Reading side-chain swaps in a nanobody against ribosomal protein bL21

The surface this nanobody covers is a patch of strands and loops drawn from roughly the first half of its target, large ribosomal subunit protein bL21 from an Omnitrophica bacterium. Every structure and every effect on binding described here comes from a model's assessment of a predicted interface, and none is measured.

Target sequence: MYVIVQSGARQYKATKGDLIDVDRLDKEVGKTVKLDKVLLSCSGKKVEIGEPFIKKAFVTCEVVSHLRGPKTVFFMYKRRKSCKTKVGSRRDFTKLKVKDITIE

Starting nanobody: EVQLQASGGGFVQPGGSLRLSCAASGSTSNIYVVGWFRQAPGKEREFVSAILLEDPDISYYADSVKGRFTISRDNSKNTVYLQMNSLRAEDTATYYCAPLGAYYSPRYDDYWGQGTQVTVSS

Backbone model:
Amino acid sequence: MYVIVQSGARQYKATKGDLIDVDRLDKEVGKTVKLDKVLLSCSGKKVEIGEPFIKKAFVTCEVVSHLRGPKTVFFMYKRRKSCKTKVGSRRDFTKLKVKDITIE
Amino acid sequence: EVQLQASGGGFVQPGGSLRLSCAASGSTSNIYVVGWFRQAPGKEREFVSAILLEDPDISYYADSVKGRFTISRDNSKNTVYLQMNSLRAEDTATYYCAPLGAYYSPRYDDYWGQGTQVTVSS
Repeated sequence: MYVIVQSGARQYKATKGDLIDVDRLDKEVGKTVKLDKVLLSCSGKKVEIGEPFIKKAFVTCEVVSHLRGPKTVFFMYKRRKSCKTKVGSRRDFTKLKVKDITIE
Repeated sequence: EVQLQASGGGFVQPGGSLRLSCAASGSTSNIYVVGWFRQAPGKEREFVSAILLEDPDISYYADSVKGRFTISRDNSKNTVYLQMNSLRAEDTATYYCAPLGAYYSPRYDDYWGQGTQVTVSS
């Protein structure tokens, strides 16, 4: 059984017992986090897709660590025109241990 | 960072067909479910359809488009399509493709791009 869960602006595939690196969360190491933006669940042959989120579904995680990724450079589009802005940045991550997946 | 760009819009008569394309540039490693959305002038964005990239047979449609629209993915895994048949005047809107949850994620408007205009008029 796995789910596709959204954290921040990104999607992650999660199975019980997995370690996933999500965009930095403001939670202390050892604390529990619930990711309630579940987009899709797959259990054997049964598949459910949310509009956009499946009701009463969440992933229970434990914060394992916080990490800082390597520096990256990318372009951003401004919404009012096709202008690009070059940005150098480092992304912060939170490593989560998937403890349980609840769907009801 | 990934950018999703919708294209293929145009002017059609009622009952006509169009095929929209959604092309990804950059890494898609954190995108599993892609959706089509639309917005008519003066209205809020509306969910149209979604597809699981890993298994394109897994798809979903809003009630208003079921039986008329078909979402699919190219075998190259870089392009998602929306085949729109039996078009009606109420389908007139700007169409966008984005990761499914982006509809409720205002923090990262970068995924919306400019969209593609579909106009259905007799």

Residues are numbered sequentially along each chain, without an antibody numbering scheme. Each round makes one or more swaps in the template, the best nanobody so far, and is compared with it. CDR1, CDR2 and CDR3 are the nanobody's three binding loops.

Round 1. Q: What does Y32V, in CDR1, do? A: Predicted binding is greatly reduced, and the swap is dropped. In the template, Tyr32 lies against the target's Ile4, Gln11, Tyr12 and Lys13, and its backbone hydrogen-bonds to Gln11. With valine, the model cannot place the nanobody reliably. A short, branched side chain probably cannot cover the surface that the flat ring spans.

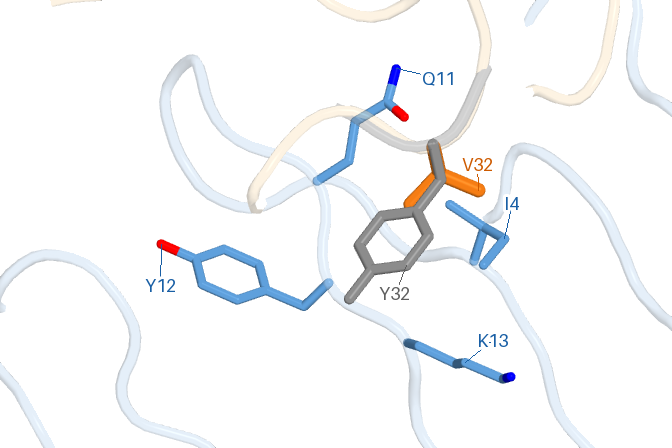
Y32V overlaid on the template's pose beside target Ile4, Gln11, Tyr12 and Lys13, with the old side chain gray, the new one orange and the target's residues blue. Each close-up shows one of several predicted models, with close polar atoms joined by dashes; the text goes by what most predictions agree on, which may be fewer bonds.

Round 2. Q: How does the nanobody fare with N30G in CDR1, plus L100P and Y104R in CDR3? A: By the model, it is far less likely to bind, so the template stays. Asn30 normally rests on the target's Arg10 and hydrogen-bonds to the Gln11 backbone through both its own backbone and its side chain. Leu100 meets target Leu39 and Pro52, while Tyr104 meets Pro52 and Phe53. The variant has no dependable pose, and with three contact residues changed together, none can be singled out.

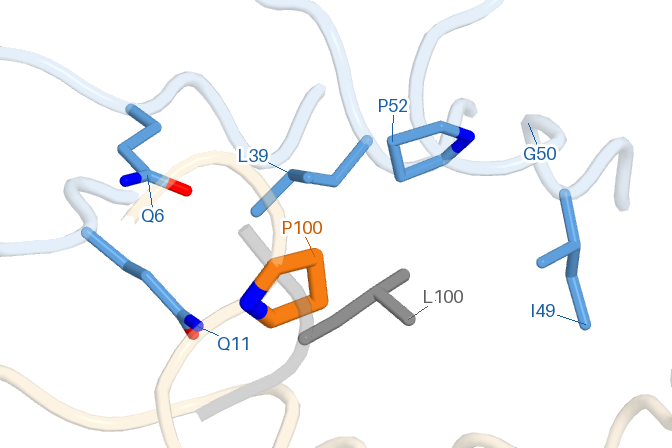
L100P with target Gln6, Gln11, Leu39, Ile49, Gly50 and Pro52.

Round 3. Q: What follows from P99I, in CDR3? A: A large drop in predicted binding rules it out. Pro99 only grazes the target's Gln11, yet the isoleucine variant finds no convincing placement. So small a contact does not explain the result. Proline restricts the backbone, and it may hold CDR3 in a shape that fits.

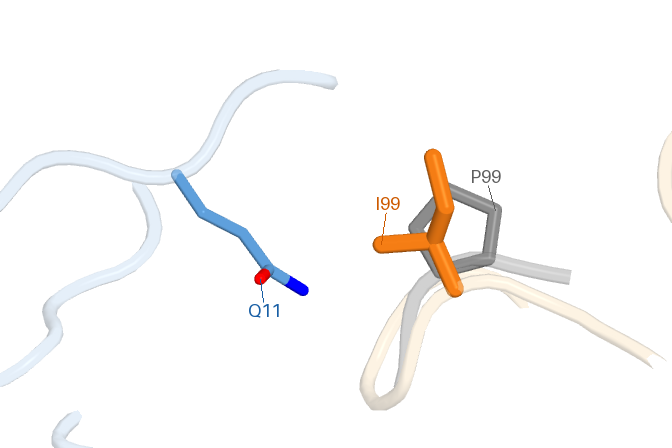
P99I beside target Gln11.

Round 4. Q: What comes of S59R in CDR2, with L100K and Y103R in CDR3? A: Predicted binding is improved, and all three swaps enter the template. Lys100 keeps leucine's contacts with target Leu39 and Pro52, adds a backbone hydrogen bond to Gln11, and bonds to the Gly50 backbone. Lysine suits such a spot because its carbon chain can pack while its tip donates a hydrogen bond. Ser59 only brushes target Ile49, and neither Arg59, Tyr103 nor Arg103 holds a lasting contact. Elsewhere, the nanobody's Tyr111 gains target Ala9 and its Val33 loses Leu40. Position 100 is a plausible source of the gain, but this round does not isolate it.

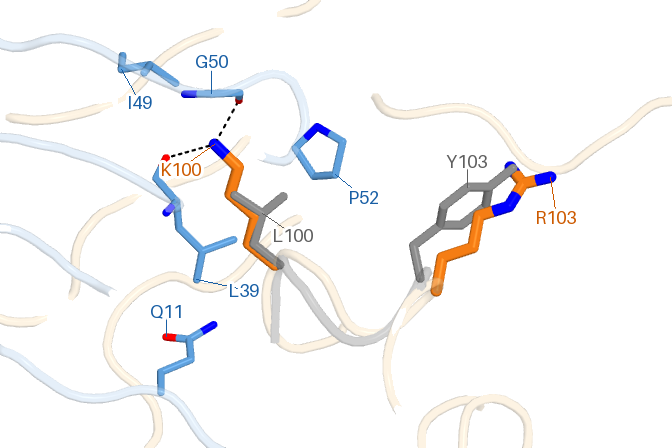
L100K and Y103R with target Gln11, Leu39, Ile49, Gly50 and Pro52.

Round 5. Q: How does G101S, in CDR3, turn out? A: The nanobody is much less likely to bind, by the model, and glycine stays. Gly101 hydrogen-bonds through its backbone to the target's Gln6, whereas the serine variant cannot be positioned with confidence. Glycine allows backbone angles that other residues find costly, and the loop may depend on that freedom.

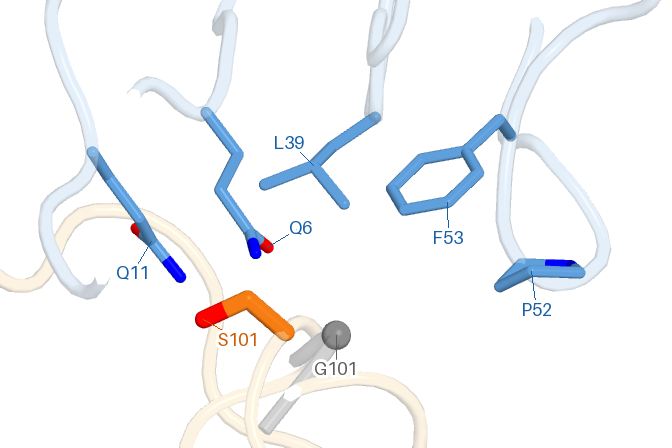
G101S with target Gln6, Gln11, Leu39, Pro52 and Phe53.

Round 6. Q: What happens when CDR3 takes P99I, Y104V and S105V? A: Predicted binding falls sharply, and none is kept. The template's Tyr104 covers target Pro52 and Phe53, its Ser105 skims Gln6, Gly8 and Ala9, and its Pro99 skims Gln11. No trustworthy pose emerges after the swaps. P99I has a similar effect alone in round 3, so this says little about either valine.

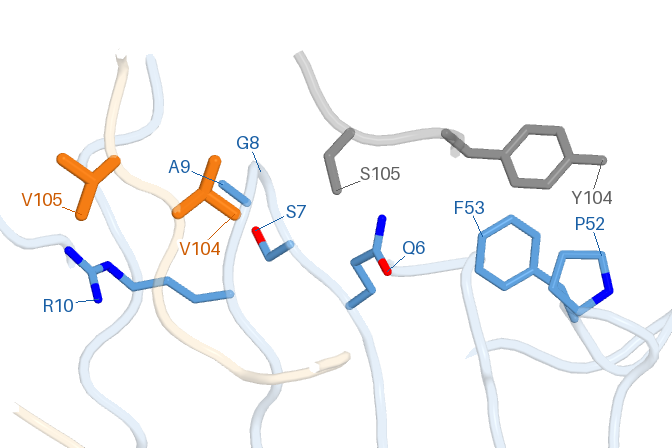
Y104V and S105V overlaid on the template's pose near target Gln6, Gly8, Ala9, Pro52 and Phe53.

Round 7. Q: What is the effect of I58L in CDR2, with Y104H and P106L in CDR3? A: The model makes binding far less likely, and the template is retained. Beforehand, Ile58 sits on target Val47, Tyr104 on Pro52 and Phe53, and Pro106 on Gly8. Afterwards, the nanobody's placement is uncertain. A smaller, more polar ring at 104 or the loss of a stiffening proline could be responsible, but the swaps cannot be separated.

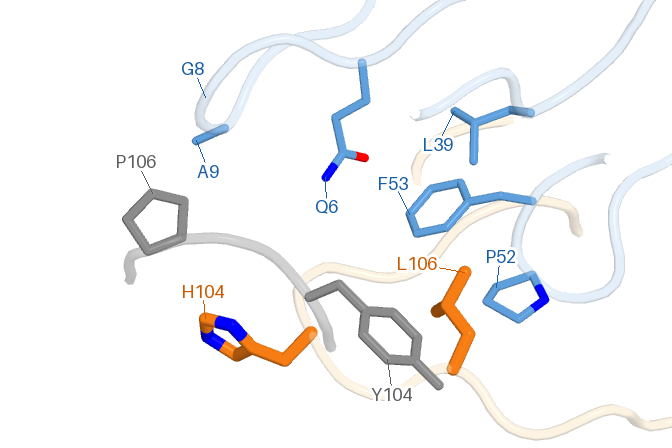
Y104H and P106L with target Gln6, Gly8, Ala9, Leu39, Pro52 and Phe53.

Round 8. Q: What does K100Y, in CDR3, do? A: It improves predicted binding and is carried forward. Like lysine, Tyr100 hydrogen-bonds to the target's Gln11 and to the Gly50 backbone. Its packing shifts from Leu39 and Pro52 to Ile49, Gly50 and Pro52. The likely advantage is that a ring offers this largely nonpolar patch a broader, more rigid face, while the hydroxyl can still donate a hydrogen bond.

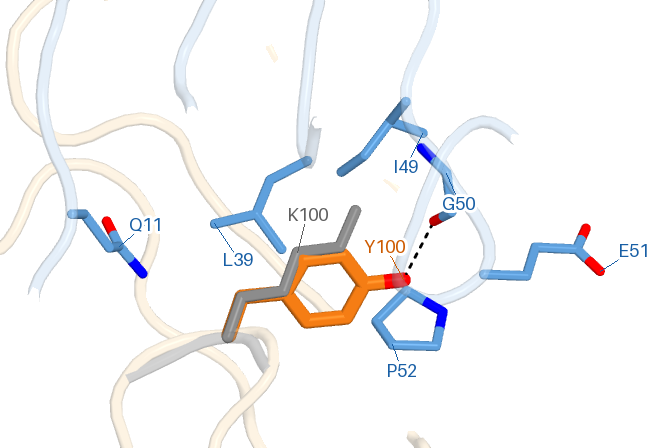
K100Y with target Gln11, Leu39, Ile49, Gly50, Glu51 and Pro52.

Round 9. Q: How does N30R, in CDR1, compare with the template? A: Predicted binding is reduced, so Asn30 remains. Arginine preserves the backbone-to-backbone bond with target Gln11 and picks up Tyr12, but gives up both the packing on Arg10 and asparagine's side-chain bond to the Gln11 backbone. Those losses may account for the drop, and a positive charge near Arg10 could add to it.

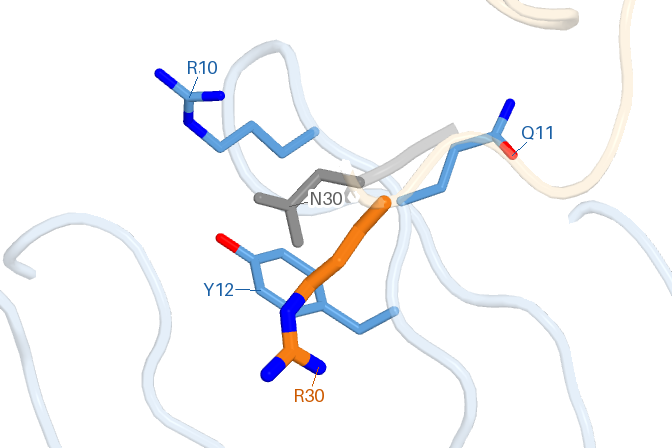
N30R beside target Arg10, Gln11 and Tyr12.

Round 10. Q: What follows from G101N, in CDR3? A: By the model, the variant is less likely to bind, and it is set aside. Asn101 packs against target Gln6, Gln11 and Leu39 and hydrogen-bonds to Gln11 and the Ala9 backbone. However, glycine's backbone bond to Gln6 disappears, and the neighboring Tyr100 loses target Pro52. Added contacts evidently need not make up for a disturbed loop. Serine fares worse despite being smaller, so bulk alone does not explain the preference for glycine.

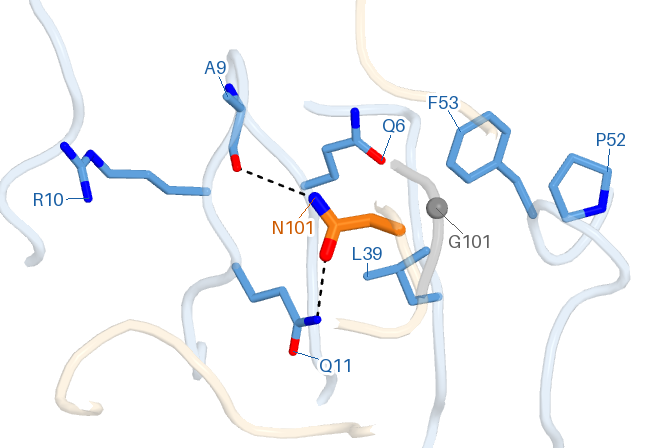
G101N with target Gln6, Ala9, Gln11, Leu39, Pro52 and Phe53.

Round 11. Q: What comes of N30Y in CDR1, with L52Q and I58V in CDR2? A: Predicted binding is essentially unchanged, and the template stands. Tyr30 lies on target Arg10 and Tyr12 and keeps the backbone pairing with Gln11, though asparagine's side-chain bond is gone. Gln52 trades leucine's contact with target Leu40 for a hydrogen bond to Tyr2, and Val58 touches Val47 just as isoleucine does. Each swap may be harmless, or gains and losses may cancel.

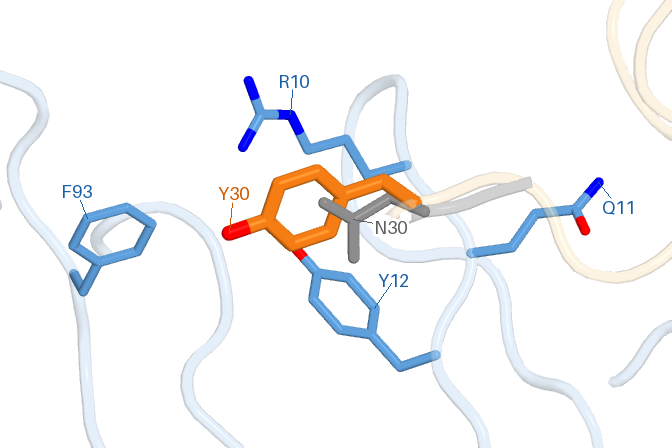
N30Y with target Arg10, Gln11, Tyr12 and Phe93.

Round 12. Q: How does A50D, in CDR2, turn out? A: Predicted binding is strongly reduced, and the swap is discarded. Ala50 makes only glancing contact with the target's Ile49, and with aspartate the model settles on no reliable pose. A charged group beside this hydrophobic side chain would probably lose its water without gaining a partner.

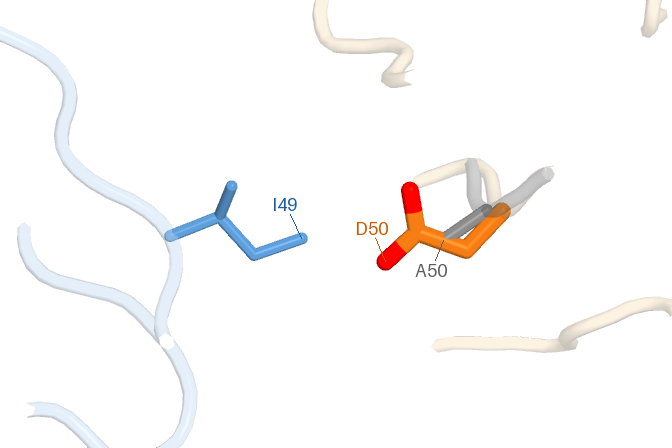
A50D overlaid on the template's pose beside target Ile49.

Round 13. Q: What is the effect of N30L, in CDR1? A: Binding becomes less likely, by the model, and the template keeps asparagine. Leu30 holds on to target Arg10 and the backbone pairing with Gln11, and it adds Tyr12. Although close to asparagine in size, it has no polar group to bond to the Gln11 backbone. Arginine loses the same bond, which suggests that it contributes, though round 11 shows it can be absent without a net cost when other swaps come along.

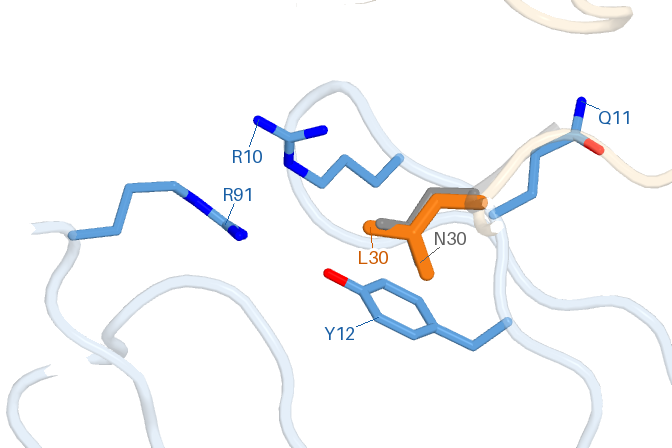
N30L with target Arg10, Gln11, Tyr12 and Arg91.

Round 14. Q: How does the nanobody fare with Y32K, in CDR1? A: Its predicted binding is much reduced, so Tyr32 stays. The ring's contacts with target Ile4, Gln11, Tyr12 and Lys13 give way to a complex the model cannot pin down. Lysine is long but lacks a flat face, as valine does, and it would bring a positive charge near Lys13.

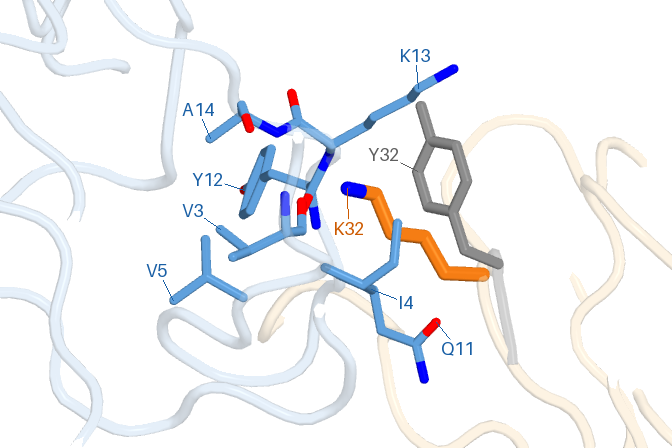
Y32K overlaid on the template's pose near target Ile4, Gln11, Tyr12 and Lys13.

Round 15. Q: What does V33R, in CDR1, do? A: It leaves the nanobody far less likely to bind, by the model, and is not kept. Val33 nestles against the target's Ile4 and makes a backbone hydrogen bond to Gln11. The arginine variant yields no credible pose, probably because a long, charged side chain fits poorly in this compact, nonpolar spot.

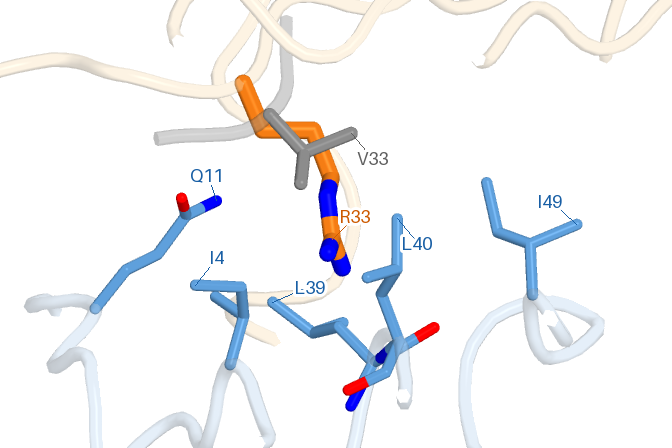
V33R overlaid on the template's pose near target Ile4, Gln11, Leu39, Leu40 and Ile49.

Round 16. Q: What follows from A50L, in CDR2? A: Predicted binding is improved, and Leu50 joins the template. Where alanine scarcely reaches the target's Ile49, leucine packs against it, and the nanobody's Leu52 also gains contact with target Ile4. Taken with the aspartate result, this suggests a space that rewards added bulk when it is hydrophobic.

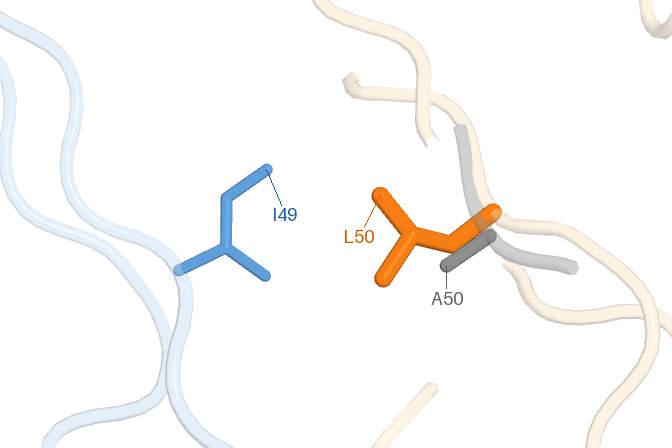
A50L beside target Ile49.

Round 17. Q: How does Y32H, in CDR1, compare with the template? A: Predicted binding is about the same, and the template keeps tyrosine. His32 retains target Ile4, Gln11 and Tyr12, along with the backbone bond to Gln11, but no longer packs on Lys13. The nanobody also loses the Glu54 salt bridge to Lys13 and the Asn30 side-chain bond, while its Tyr104 gains a backbone bond to target Lys37. Since histidine is tolerated and valine and lysine are not, a flat aromatic ring seems to be what matters.

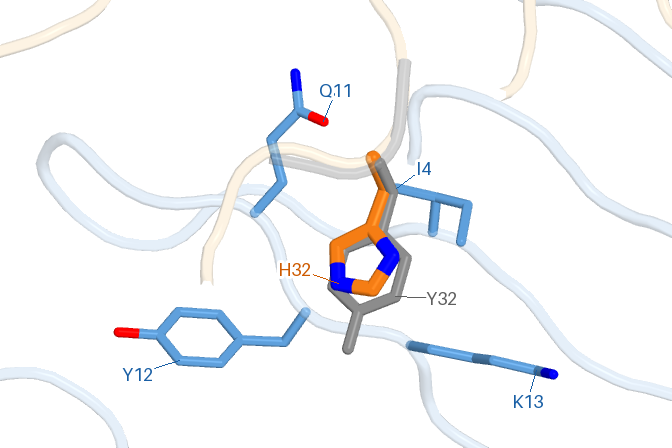
Y32H with target Ile4, Gln11, Tyr12 and Lys13.

The best design overall is the template from round 16, which differs from the start by A50L, S59R, L100Y and Y103R. Its predicted binding is greatly improved over the start, and the model is confident of its interface.

Final nanobody: EVQLQASGGGFVQPGGSLRLSCAASGSTSNIYVVGWFRQAPGKEREFVSLILLEDPDIRYYADSVKGRFTISRDNSKNTVYLQMNSLRAEDTATYYCAPYGARYSPRYDDYWGQGTQVTVSS

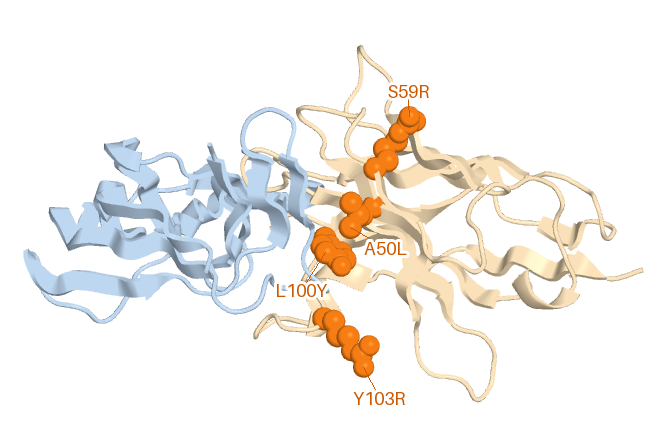
The whole final complex, with the target pale blue, the nanobody pale orange and the side chains that differ from the start as orange spheres.

What does this target want from a binder? The predictions favor backbone hydrogen bonds to its Gln11 from nanobody positions 30, 32, 33 and 100, with well-matched side chains around them. They favor asparagine at 30, an aromatic ring at 32 and a compact nonpolar residue at 33, against the target's Ile4. On the target's hydrophobic patch, they favor leucine at 50 against Ile49, and tyrosine at 100, which in the final model covers Leu39 and Pro52 and bonds to the Gly50 backbone. Pro99 and Gly101 are best kept, probably for the shape they give CDR3.

The final interface also sets the nanobody's Leu52 on target Tyr2, Ile4 and Leu40, its Ile58 on Val47, its Tyr60 on Ile49, its Glu54 opposite Lys13, and its Tyr104 on Pro52 and Phe53. None of these is tested alone, although every variant that replaces Tyr104 is predicted to bind far less well. The predictions argue against losing the ring at 32, putting arginine or leucine at 30, placing a charge such as arginine at 33 or aspartate at 50, and replacing the proline and glycine that flank position 100.